# Designing an antibody Fv against an EthD domain-containing protein

Target, a bacterial EthD domain-containing protein: MIKLSILMVRKAGMSYEDFAEHWGTIHAETVAAQPSHKKYIRRYIRNHRTPDVLPGAMQSGLDGIAEIWYDSIEDVKAFFPSPHYRNNVIHDEMTFMDRQKCELIFTTDLKVIS

Starting Fv, heavy chain (HC) and light chain (LC), each numbered sequentially: VH: EVQLQESGPSLVKPSQTLSLTCSVTGDSFTNDVWSWIRKFPGNKLEYMGYIYVTGLTHYHPSLKSRISITRDTSKNQHYLQLSSVTTEDTATYYCANRYQYYWGEGTLVTVSA VL: DIVLTQSPATLSVTPGDSVSLSCRASQSVENRLHWYQQKSHESPRLLIKYASKLASGIPSRFSGSGSGTDFTLSINSVETEDFGMYFCQQRYDTFSTFGGGTKLEIK

Predicted structure:
Amino acid sequence: MIKLSILMVRKAGMSYEDFAEHWGTIHAETVAAQPSHKKYIRRYIRNHRTPDVLPGAMQSGLDGIAEIWYDSIEDVKAFFPSPHYRNNVIHDEMTFMDRQKCELIFTTDLKVIS
Amino acid sequence: EVQLQESGPSLVKPSQTLSLTCSVTGDSFTNDVWSWIRKFPGNKLEYMGYIYVTGLTHYHPSLKSRISITRDTSKNQHYLQLSSVTTEDTATYYCANRYQYYWGEGTLVTVSA
Amino acid sequence: DIVLTQSPATLSVTPGDSVSLSCRASQSVENRLHWYQQKSHESPRLLIKYASKLASGIPSRFSGSGSGTDFTLSINSVETEDFGMYFCQQRYDTFSTFGGGTKLEIK
């Protein structure tokens, strides 16, 4: 099991509220309708930004985090070139995401103290 | 600055297809959702469906067998077709954009023999 | 469908009165509730988005409040141009639904 986290930055000129609505409604429905979504994705969590801050801490410029679990890195490598992702999902992403500022990180669990 | 204008026949006979055009001017349509909404006699509003900038459509389940929404991006137009109409489809029809919150002026379509 | 119930159906007031219009959702829509004004022979005009954000160009006598299932549009000191229909809309789902409207009329 591998997790992909996508660090979300909204498209310039879009309000946060319109971004969050689109991401949680039209985008979610676009992705869920794709056969590749059902084949490769095991869990999908959209983490919306809250207004909370810690005084003195650097505030992130991110608008949220998409967390997506796959069985393996091989499934990730099969998912993103798929026609369903390339032909449908990318076009949606270009309408509400600044894709060049959205960073990706792959993680697994790390046992620090047991 | 966005202007939306509906056009098409104001009278349609039962069993025929209602066809409307929405023309968009005064703004570039690059990342919006184009919706059709109708207002029945008695002020009830119904969200009929949308066409997305990618060409994807989504229709209200009660209309899914009769509705088609299409677009021509080179003309900045989108179109509503509703087949097999009855008198219950008599309404004022609006086009609207989702993220600009603008509505067209609306056009009354009467379905009668 | 998410049902929005607006009350009252009709509200008769004198210019200068302050009023509150209610919209109640059948389930939580978070803050994804918008308010529109529609005068006779005009298209709907956005007043409030996301429950409480005043739309551009709308006078400050209009305000919105609420979250979840219970929402209020308030008009402080009604003016003669404010008479007409008021609708709430949810955009919590991909498909919107609308309330039945409140008619604001001169007493």
């Amino acid at each position: 099991m591998i997790k992909l986290s996508i660090l979300m930055v909204r498209k310039a000129g879009m309000s946060y509220e319109d971004f969050a609505e689109h991401w949680g409604t039209i985008h979610a429905e676009t992705v869920a309708a794709q056969p590749s979504h059902k084949k490769y994705i095991r869990r999908y969590i959209r983490n919306h930004r809250t207004p909370d801050v810690l005084p003195g801490a650097m505030q992130s410029g991110l608008d949220g985090i998409a967390e997506i679990w796959y069985d393996s890195i091989e499934d990730v490598k099969a998912f993103f070139p798929s026609p369903h992702y390339r032909n449908n999902v990318i076009h949606d992403e270009m309408t509400f995401m600044d894709r060049q500022k959205c960073e990706l990180i792959f993680t697994t669990d790390l046992k620090v103290i047991s | 600055e966005v202007q939306l204008q509906e056009s098409g026949p104001s009278l349609v006979k039962p069993s025929q297809t209602l066809s409307l055009t929405c023309s968009v001017t005064g703004d570039s349509f690059t990342n919006d959702v184009w919706s059709w909404i109708r207002k029945f006699p008695g002020n009830k509003l119904e969200y009929m469906g949308y066409i997305y900038v990618t060409g994807l459509t989504h229709y209200h389940p009660s209309l899914k067998s009769r509705i088609s929404i299409t677009r021509d991006t080179s003309k900045n137009q989108h179109y509503l077709q509703l087949s097999s109409v009855t008198t219950e489809d008599t309404a004022t029809y609006y086009c609207a954009n989702r993220y600009q919150y603008y509505w067209g002026e609306g056009t009354l379509v009467t379905v009668s023999a | 469908d998410i049902v929005l119930t607006q009350s009252p159906a009709t509200l008769s007031v004198t210019p200068g009165d302050s009023v509150s219009l209610s919209c109640r959702a059948s389930q939580s829509v978070e803050n994804r509730l918008h308010w529109y004004q529609q005068k006779s022979h005009e298209s709907p005009r956005l007043l409030i988005k996301y429950a409480s954000k005043l739309a551009s160009g709308i006078p400050s006598r209009f305000s919105g409040s609420g979250s979840g299932t219970d929402f209020t549009l308030s008009i402080n000191s009604v003016e003669t141009e404010d008479f007409g229909m008021y609708f709430c809309q949810q955009r919590y789902d991909t498909f919107s639904t609308f309330g039945g409207g409140t008619k604001l009329e001169i007493k």

Every structure and outcome here is a computer prediction, and none comes from an experiment.

## The acidic patch at Asp18 and Glu21

The first design, HC p.His58Asn/p.Tyr101Lys with LC p.Arg91Tyr/p.Asp93Asn, is computed to be unfavorable against the starting Fv. Originally, LC Arg91 forms salt bridges with the target's Asp18 and Glu21 (residues without HC or LC are always the target's). HC Tyr101 hydrogen-bonds to Asp18, and HC His58 to Glu29. The variant cannot be placed reliably, so its contacts are unknown, but losing a positive charge beside these carboxylates may hurt.

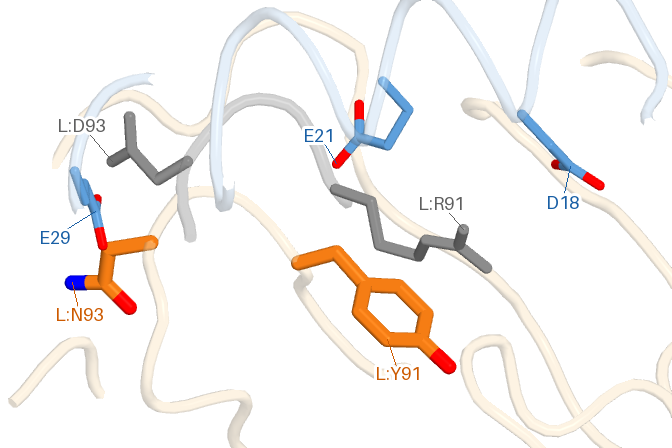
LC p.Arg91Tyr/p.Asp93Asn near Asp18, Glu21 and Glu29, with old side chains gray, new ones orange and target residues blue. Dashes in these pictures mark polar contacts in a single prediction; only those that persist from model to model count as bonds in the text.

HC p.His58Asn with LC p.Arg91Tyr/p.Asp93Gln/p.Thr94Tyr is also computed to be unfavorable. This design again removes LC Arg91, and replaces both HC His58 and LC Thr94, which hydrogen-bond to Glu29. Its placement is uncertain too, leaving the cause open.

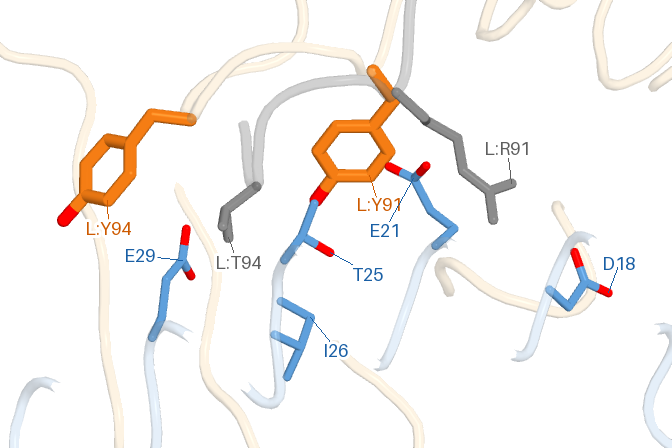
LC p.Arg91Tyr/p.Thr94Tyr near Asp18, Glu21, Thr25 and Glu29.

## The heavy-chain loops around Ile26

For HC p.Tyr52Met/p.Arg98Gly with LC p.Tyr50Trp/p.Tyr92Ala, the computed effect is unfavorable. In the starting Fv, HC Tyr52 hydrogen-bonds to His22, Asp92 and Thr95, HC Arg98 pairs with Glu21, and LC Tyr50 hydrogen-bonds to Glu17, Asp18 and Glu21. No dependable complex emerges, perhaps because so many polar groups go at once.

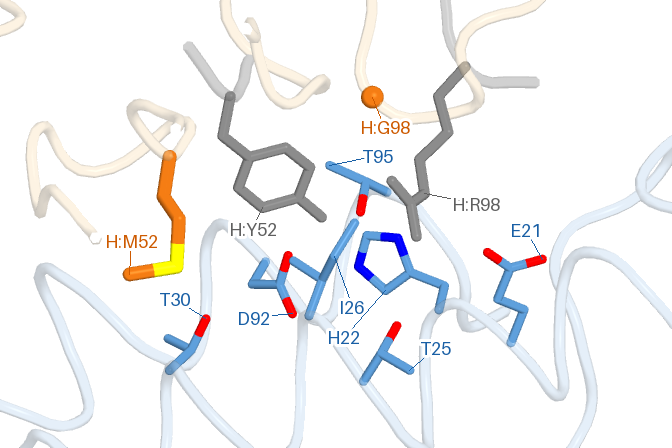
HC p.Tyr52Met/p.Arg98Gly near Glu21, His22, Ile26 and Asp92.

HC p.Tyr52Lys/p.His58Ser/p.Arg98Trp with LC p.Arg32Phe is computed to be strongly favorable and becomes the best design so far. In CDR-H2, HC Lys52 trades the tyrosine's hydrogen bonds for a salt bridge with Glu29 and a hydrogen bond to Thr30, while HC Ser58 preserves the bond to Glu29. HC Trp98 gives up a salt bridge but lies against Glu21, Thr25 and Ile26. LC Phe32 covers Ala20 and His48 as well as Glu21. Broader nonpolar contact and a well-placed charge plausibly help, though no replacement is tested alone.

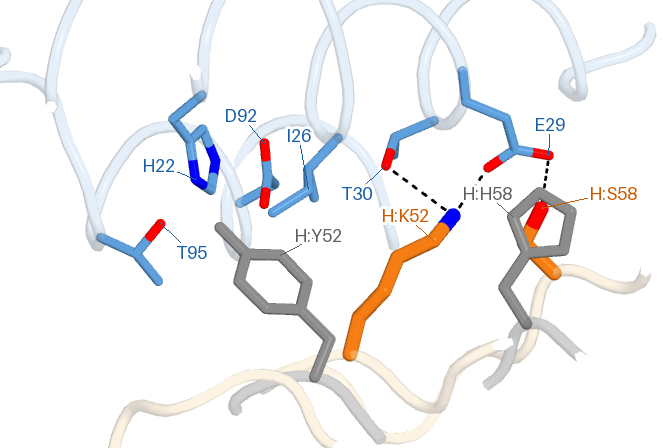
HC p.Tyr52Lys/p.His58Ser near His22, Ile26, Glu29, Thr30 and Asp92.

## CDR-L2, CDR-H2 and their helical partners

HC p.Thr54Ser/p.Tyr99Leu with LC p.Glu30Gln/p.Tyr50Gln is computed to be unfavorable relative to this new best. LC Gln50 still hydrogen-bonds to Asp18 and Glu21, but lacks the ring that rested on Glu21. HC Ser54 shifts from His91 and Asp92 to Asn88, while HC Leu99 and LC Gln30 lose hydrogen bonds to His22 and His48, respectively. Keeping some polar contacts may not offset the reduced packing.

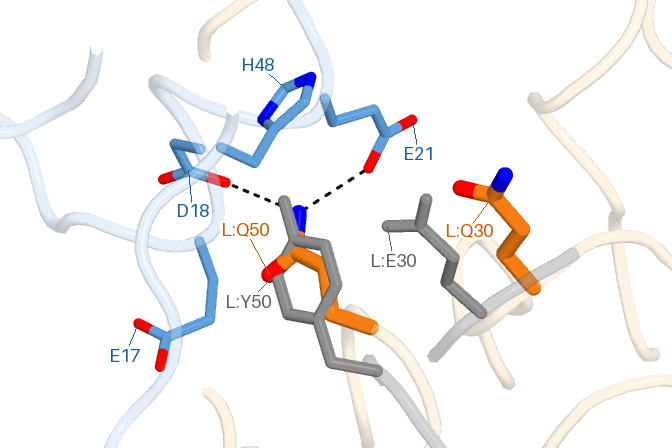
LC p.Glu30Gln/p.Tyr50Gln near Glu17, Asp18, Glu21 and His48.

The design HC p.Lys52Arg/p.Leu56Met/p.Tyr99Asp is computed to be strongly unfavorable. It alters the lysine that reaches Glu29 and Thr30, the leucine against Asn88, and the tyrosine bonded to His22. With no trustworthy orientation predicted, we can only suspect that HC Asp99 is repelled by the acidic patch or that arginine fits less well than lysine.

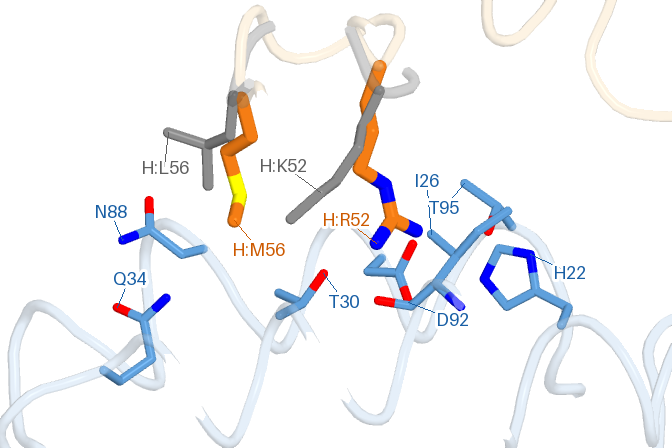
HC p.Lys52Arg/p.Leu56Met overlaid on the earlier complex, near Ile26, Thr30, Asn88 and Asp92.

## The surface from Thr25 to Thr30

A favorable effect is computed for LC p.Glu30Leu/p.Thr94Leu/p.Ser96Leu, and this design becomes the best so far. In CDR-L3, LC Leu94 keeps the threonine's contact with Glu29 and extends to Thr25, plausibly burying more surface. LC Leu30 loses the hydrogen bond to His48, and neither it nor LC Leu96 contacts the target consistently. Removing a negative charge near an acidic surface could also contribute.

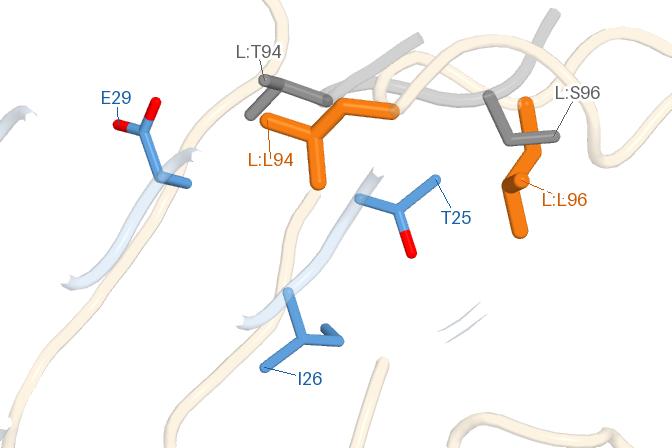
LC p.Thr94Leu/p.Ser96Leu near Thr25, Ile26 and Glu29.

HC p.Val33Ile/p.Tyr50Thr/p.Tyr99Leu with LC p.Tyr50Ser is computed to be markedly unfavorable. HC Ile33 still meets Ile26, but HC Thr50 only grazes it, and HC Leu99 loses contact with Glu21. LC Ser50 retains contact with Glu17 but no longer hydrogen-bonds to Asp18 or Glu21. The smaller side chains probably cannot span the gaps the tyrosines filled.

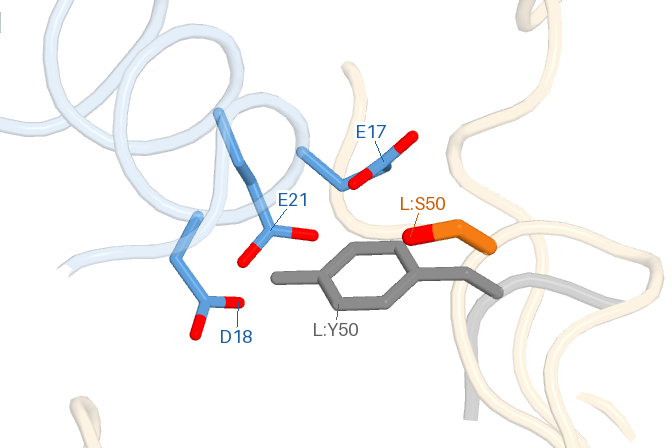
LC p.Tyr50Ser near Glu17, Asp18 and Glu21.

With HC p.Leu56Lys/p.Gln100Gly and LC p.Tyr92Lys, the computed outcome is unfavorable. HC Leu56 rests against Thr30 in the best design so far, whereas the lysine merely brushes Asn88. HC Lys52 also switches its salt bridge from Asp92, its current partner, to Glu29. The other replaced positions have little or no target contact before or after, which suggests a disturbed CDR-H2.

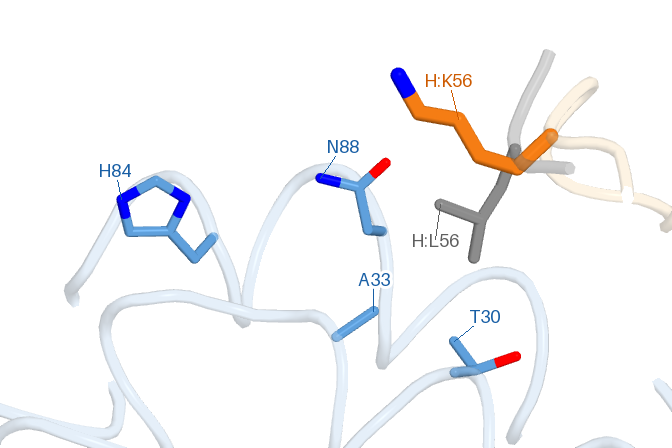
HC p.Leu56Lys near Thr30, Ala33, His84 and Asn88.

HC p.Tyr99Val with LC p.Arg91Lys/p.Tyr92Lys/p.Leu94Tyr is likewise computed to be unfavorable. LC Lys91 preserves the salt bridge with Glu21, and LC Tyr94 still covers Thr25 and Glu29. However, HC Val99 falls out of contact with Glu21, and HC Trp98 loses its hydrogen bond to that residue. Looser coverage of Glu21 is one possible explanation.

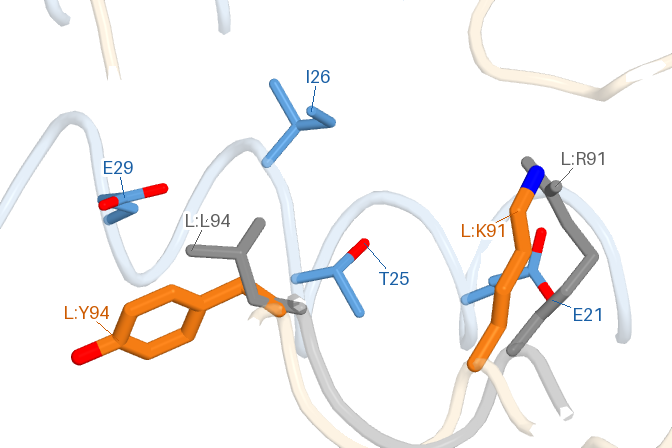
LC p.Arg91Lys/p.Leu94Tyr near Glu21, Thr25, Ile26 and Glu29.

## The rim and the surroundings of Glu21

HC p.Asn31Lys with LC p.Asn31Gly/p.Tyr92Lys is computed to be about neutral, so the best design so far stands. HC position 31 has no persistent contact either way, LC Gly31 gives up a marginal contact with Glu17, and LC Lys92 skims Thr25 as the tyrosine did. These rim positions appear tolerant.

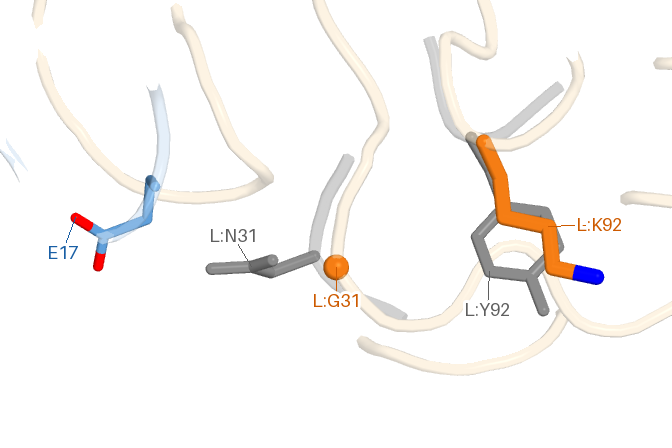
LC p.Asn31Gly/p.Tyr92Lys, with the target's Glu17.

Combining HC p.Asp32Glu/p.Tyr99Phe with LC p.Arg91Tyr is computed to be strongly unfavorable. HC Asp32 sits beside the like-charged Asp92, and glutamate retains that charge. HC Phe99 lacks the tyrosine's hydroxyl, and LC Tyr91 cannot form the arginine's salt bridge with Glu21. As in the earlier designs with LC Tyr91, the complex is not reliably placed, hinting that this charge matters.

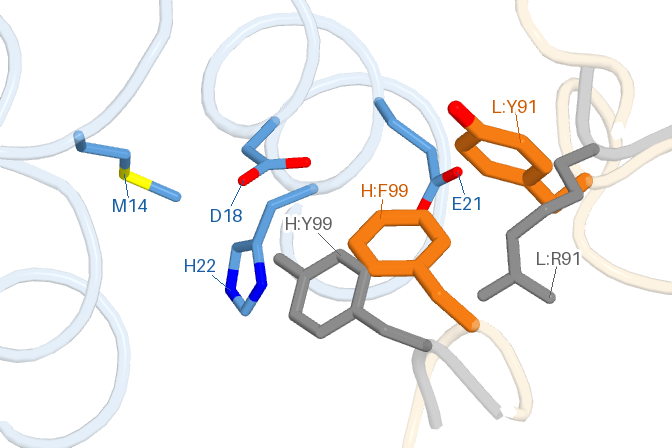
HC p.Tyr99Phe and LC p.Arg91Tyr overlaid on the earlier complex, near Asp18, Glu21 and His22.

A large unfavorable effect is computed for HC p.Ser58His with LC p.Phe32Leu/p.His34Asn/p.Tyr50His. HC His58 keeps contact with Glu29, but LC Leu32 no longer reaches Ala20 or Glu21, and LC Asn34 loses a faint contact with Glu21. LC His50 touches only Glu17, without the tyrosine's hydrogen bonds to Asp18 and Glu21. The light chain's coverage of this helix thins, which probably explains the result.

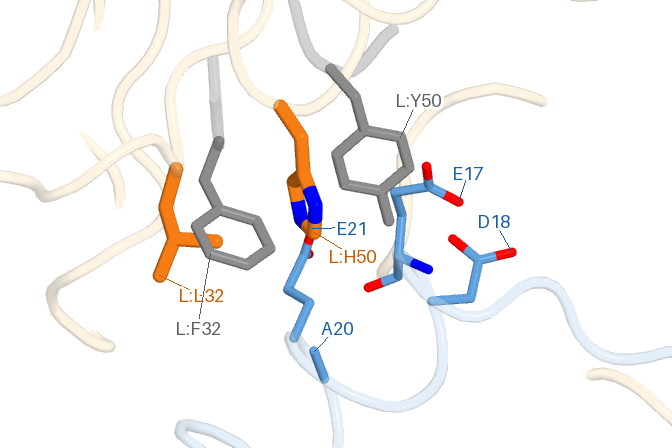
LC p.Phe32Leu/p.Tyr50His near Glu17, Asp18, Ala20 and Glu21.

## CDR-H2 beside Asn88 and His91

HC p.Thr54Gln with LC p.Phe32His/p.Tyr92Ser/p.Leu94Ile is computed to be unfavorable. HC Gln54 hydrogen-bonds to His91, whereas the threonine bonded to Asn88. The more polar LC His32 keeps Glu21 but loses Ala20, whose methyl group may prefer phenylalanine. LC Ser92 and LC Ile94 preserve their predecessors' contacts, so the visible differences are modest and do not settle the cause.

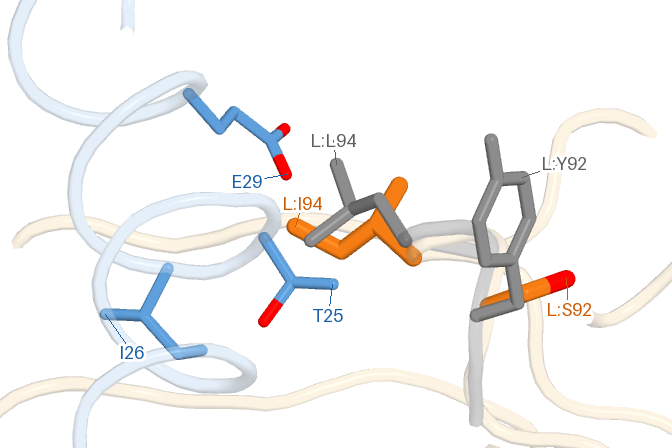
LC p.Tyr92Ser/p.Leu94Ile near Thr25, Ile26 and Glu29.

For HC p.Tyr50Lys/p.Thr54Tyr/p.Tyr99His with LC p.Arg91Glu, the computed effect is strongly unfavorable. The replacements put a charge where HC Tyr50 met Ile26, add bulk where HC Thr54 fitted against Asn88 and His91, and change both HC Tyr99 and LC Arg91 beside Glu21. No reliable arrangement is predicted, but repulsion between LC Glu91 and Glu21 is a reasonable suspect.

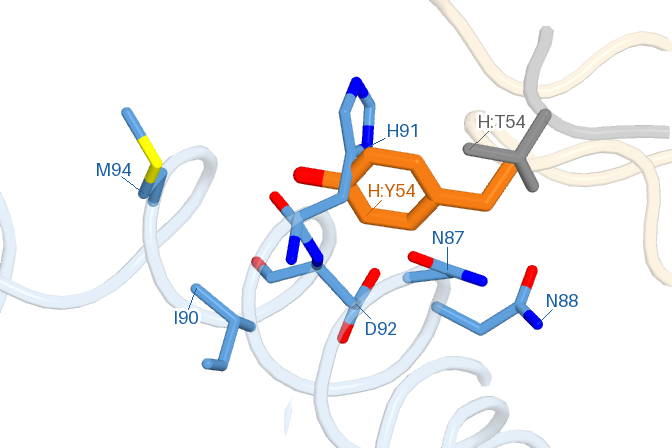
HC p.Thr54Tyr overlaid on the earlier complex, near Asn88, His91 and Asp92.

## CDR-H3 and the acidic patch

HC p.Trp98Arg/p.Tyr99Lys/p.Tyr101Arg with LC p.Tyr92Lys is computed to be favorable and becomes the best design so far. The restored HC Arg98 keeps contact with Ile26 but lacks the tryptophan's hydrogen bond to Glu21. HC Lys99 leaves Glu21 and only grazes Asp18, HC Arg101 has no lasting contact, and LC Lys92 still skims Thr25. LC Leu94 now also reaches Ile26. These contacts explain little, although added positive charge could attract the acidic surface from a distance. Tryptophan at HC 98 is evidently dispensable in this setting.

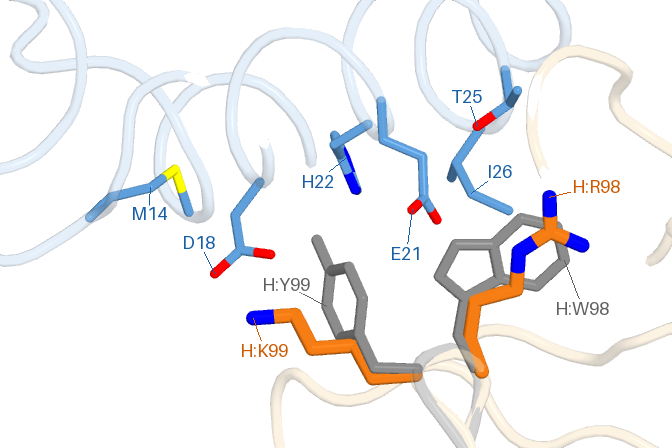
HC p.Trp98Arg/p.Tyr99Lys near Asp18, Glu21, His22 and Ile26.

## What the target asks of a binder

That last design is the best overall, computed to be far more favorable than the start, with a confidently predicted interface. It carries HC p.Tyr52Lys/p.His58Ser/p.Tyr99Lys/p.Tyr101Arg and LC p.Glu30Leu/p.Arg32Phe/p.Tyr92Lys/p.Thr94Leu/p.Ser96Leu.

Its sequence: VH: EVQLQESGPSLVKPSQTLSLTCSVTGDSFTNDVWSWIRKFPGNKLEYMGYIKVTGLTSYHPSLKSRISITRDTSKNQHYLQLSSVTTEDTATYYCANRKQRYWGEGTLVTVSA VL: DIVLTQSPATLSVTPGDSVSLSCRASQSVLNFLHWYQQKSHESPRLLIKYASKLASGIPSRFSGSGSGTDFTLSINSVETEDFGMYFCQQRKDLFLTFGGGTKLEIK

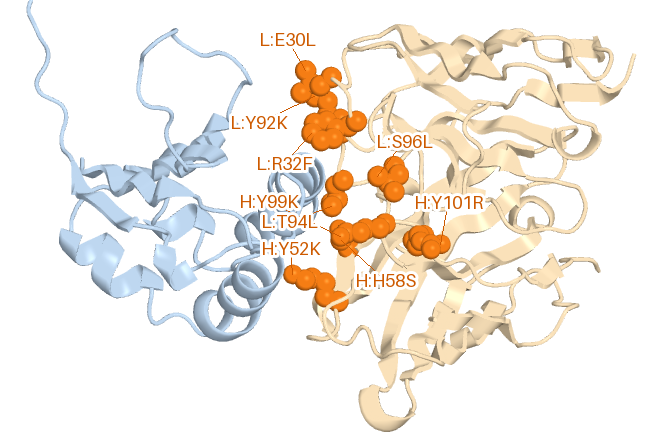
The whole final complex, with the target pale blue, the binder pale orange and side chains that differ from the start as orange spheres.

At Glu17, Asp18 and Glu21, the predictions favor positive charges and hydrogen-bond donors. LC Lys53 pairs with Glu17, LC Arg91 pairs with Glu21, and LC Tyr50 supplies both a ring and a hydroxyl. Phenylalanine at LC 32 covers Ala20 and Glu21, and a basic CDR-H3 appears to suit this region.

Around Ile26, they favor nonpolar contact from HC Val33, HC Tyr50, LC Leu94 and the long side chain of HC Arg98. In CDR-H2, they favor lysine at HC 52 to reach Thr30 and Asp92, a small polar threonine at HC 54 for Asn88 and His91, and leucine at HC 56 against Thr30.

Because replacements always come in groups, the warnings are inferences. The predictions argue against adding acids near the acidic patch, removing the charge at LC 91, replacing either chain's Tyr50, and exchanging LC Phe32 for a smaller or more polar side chain.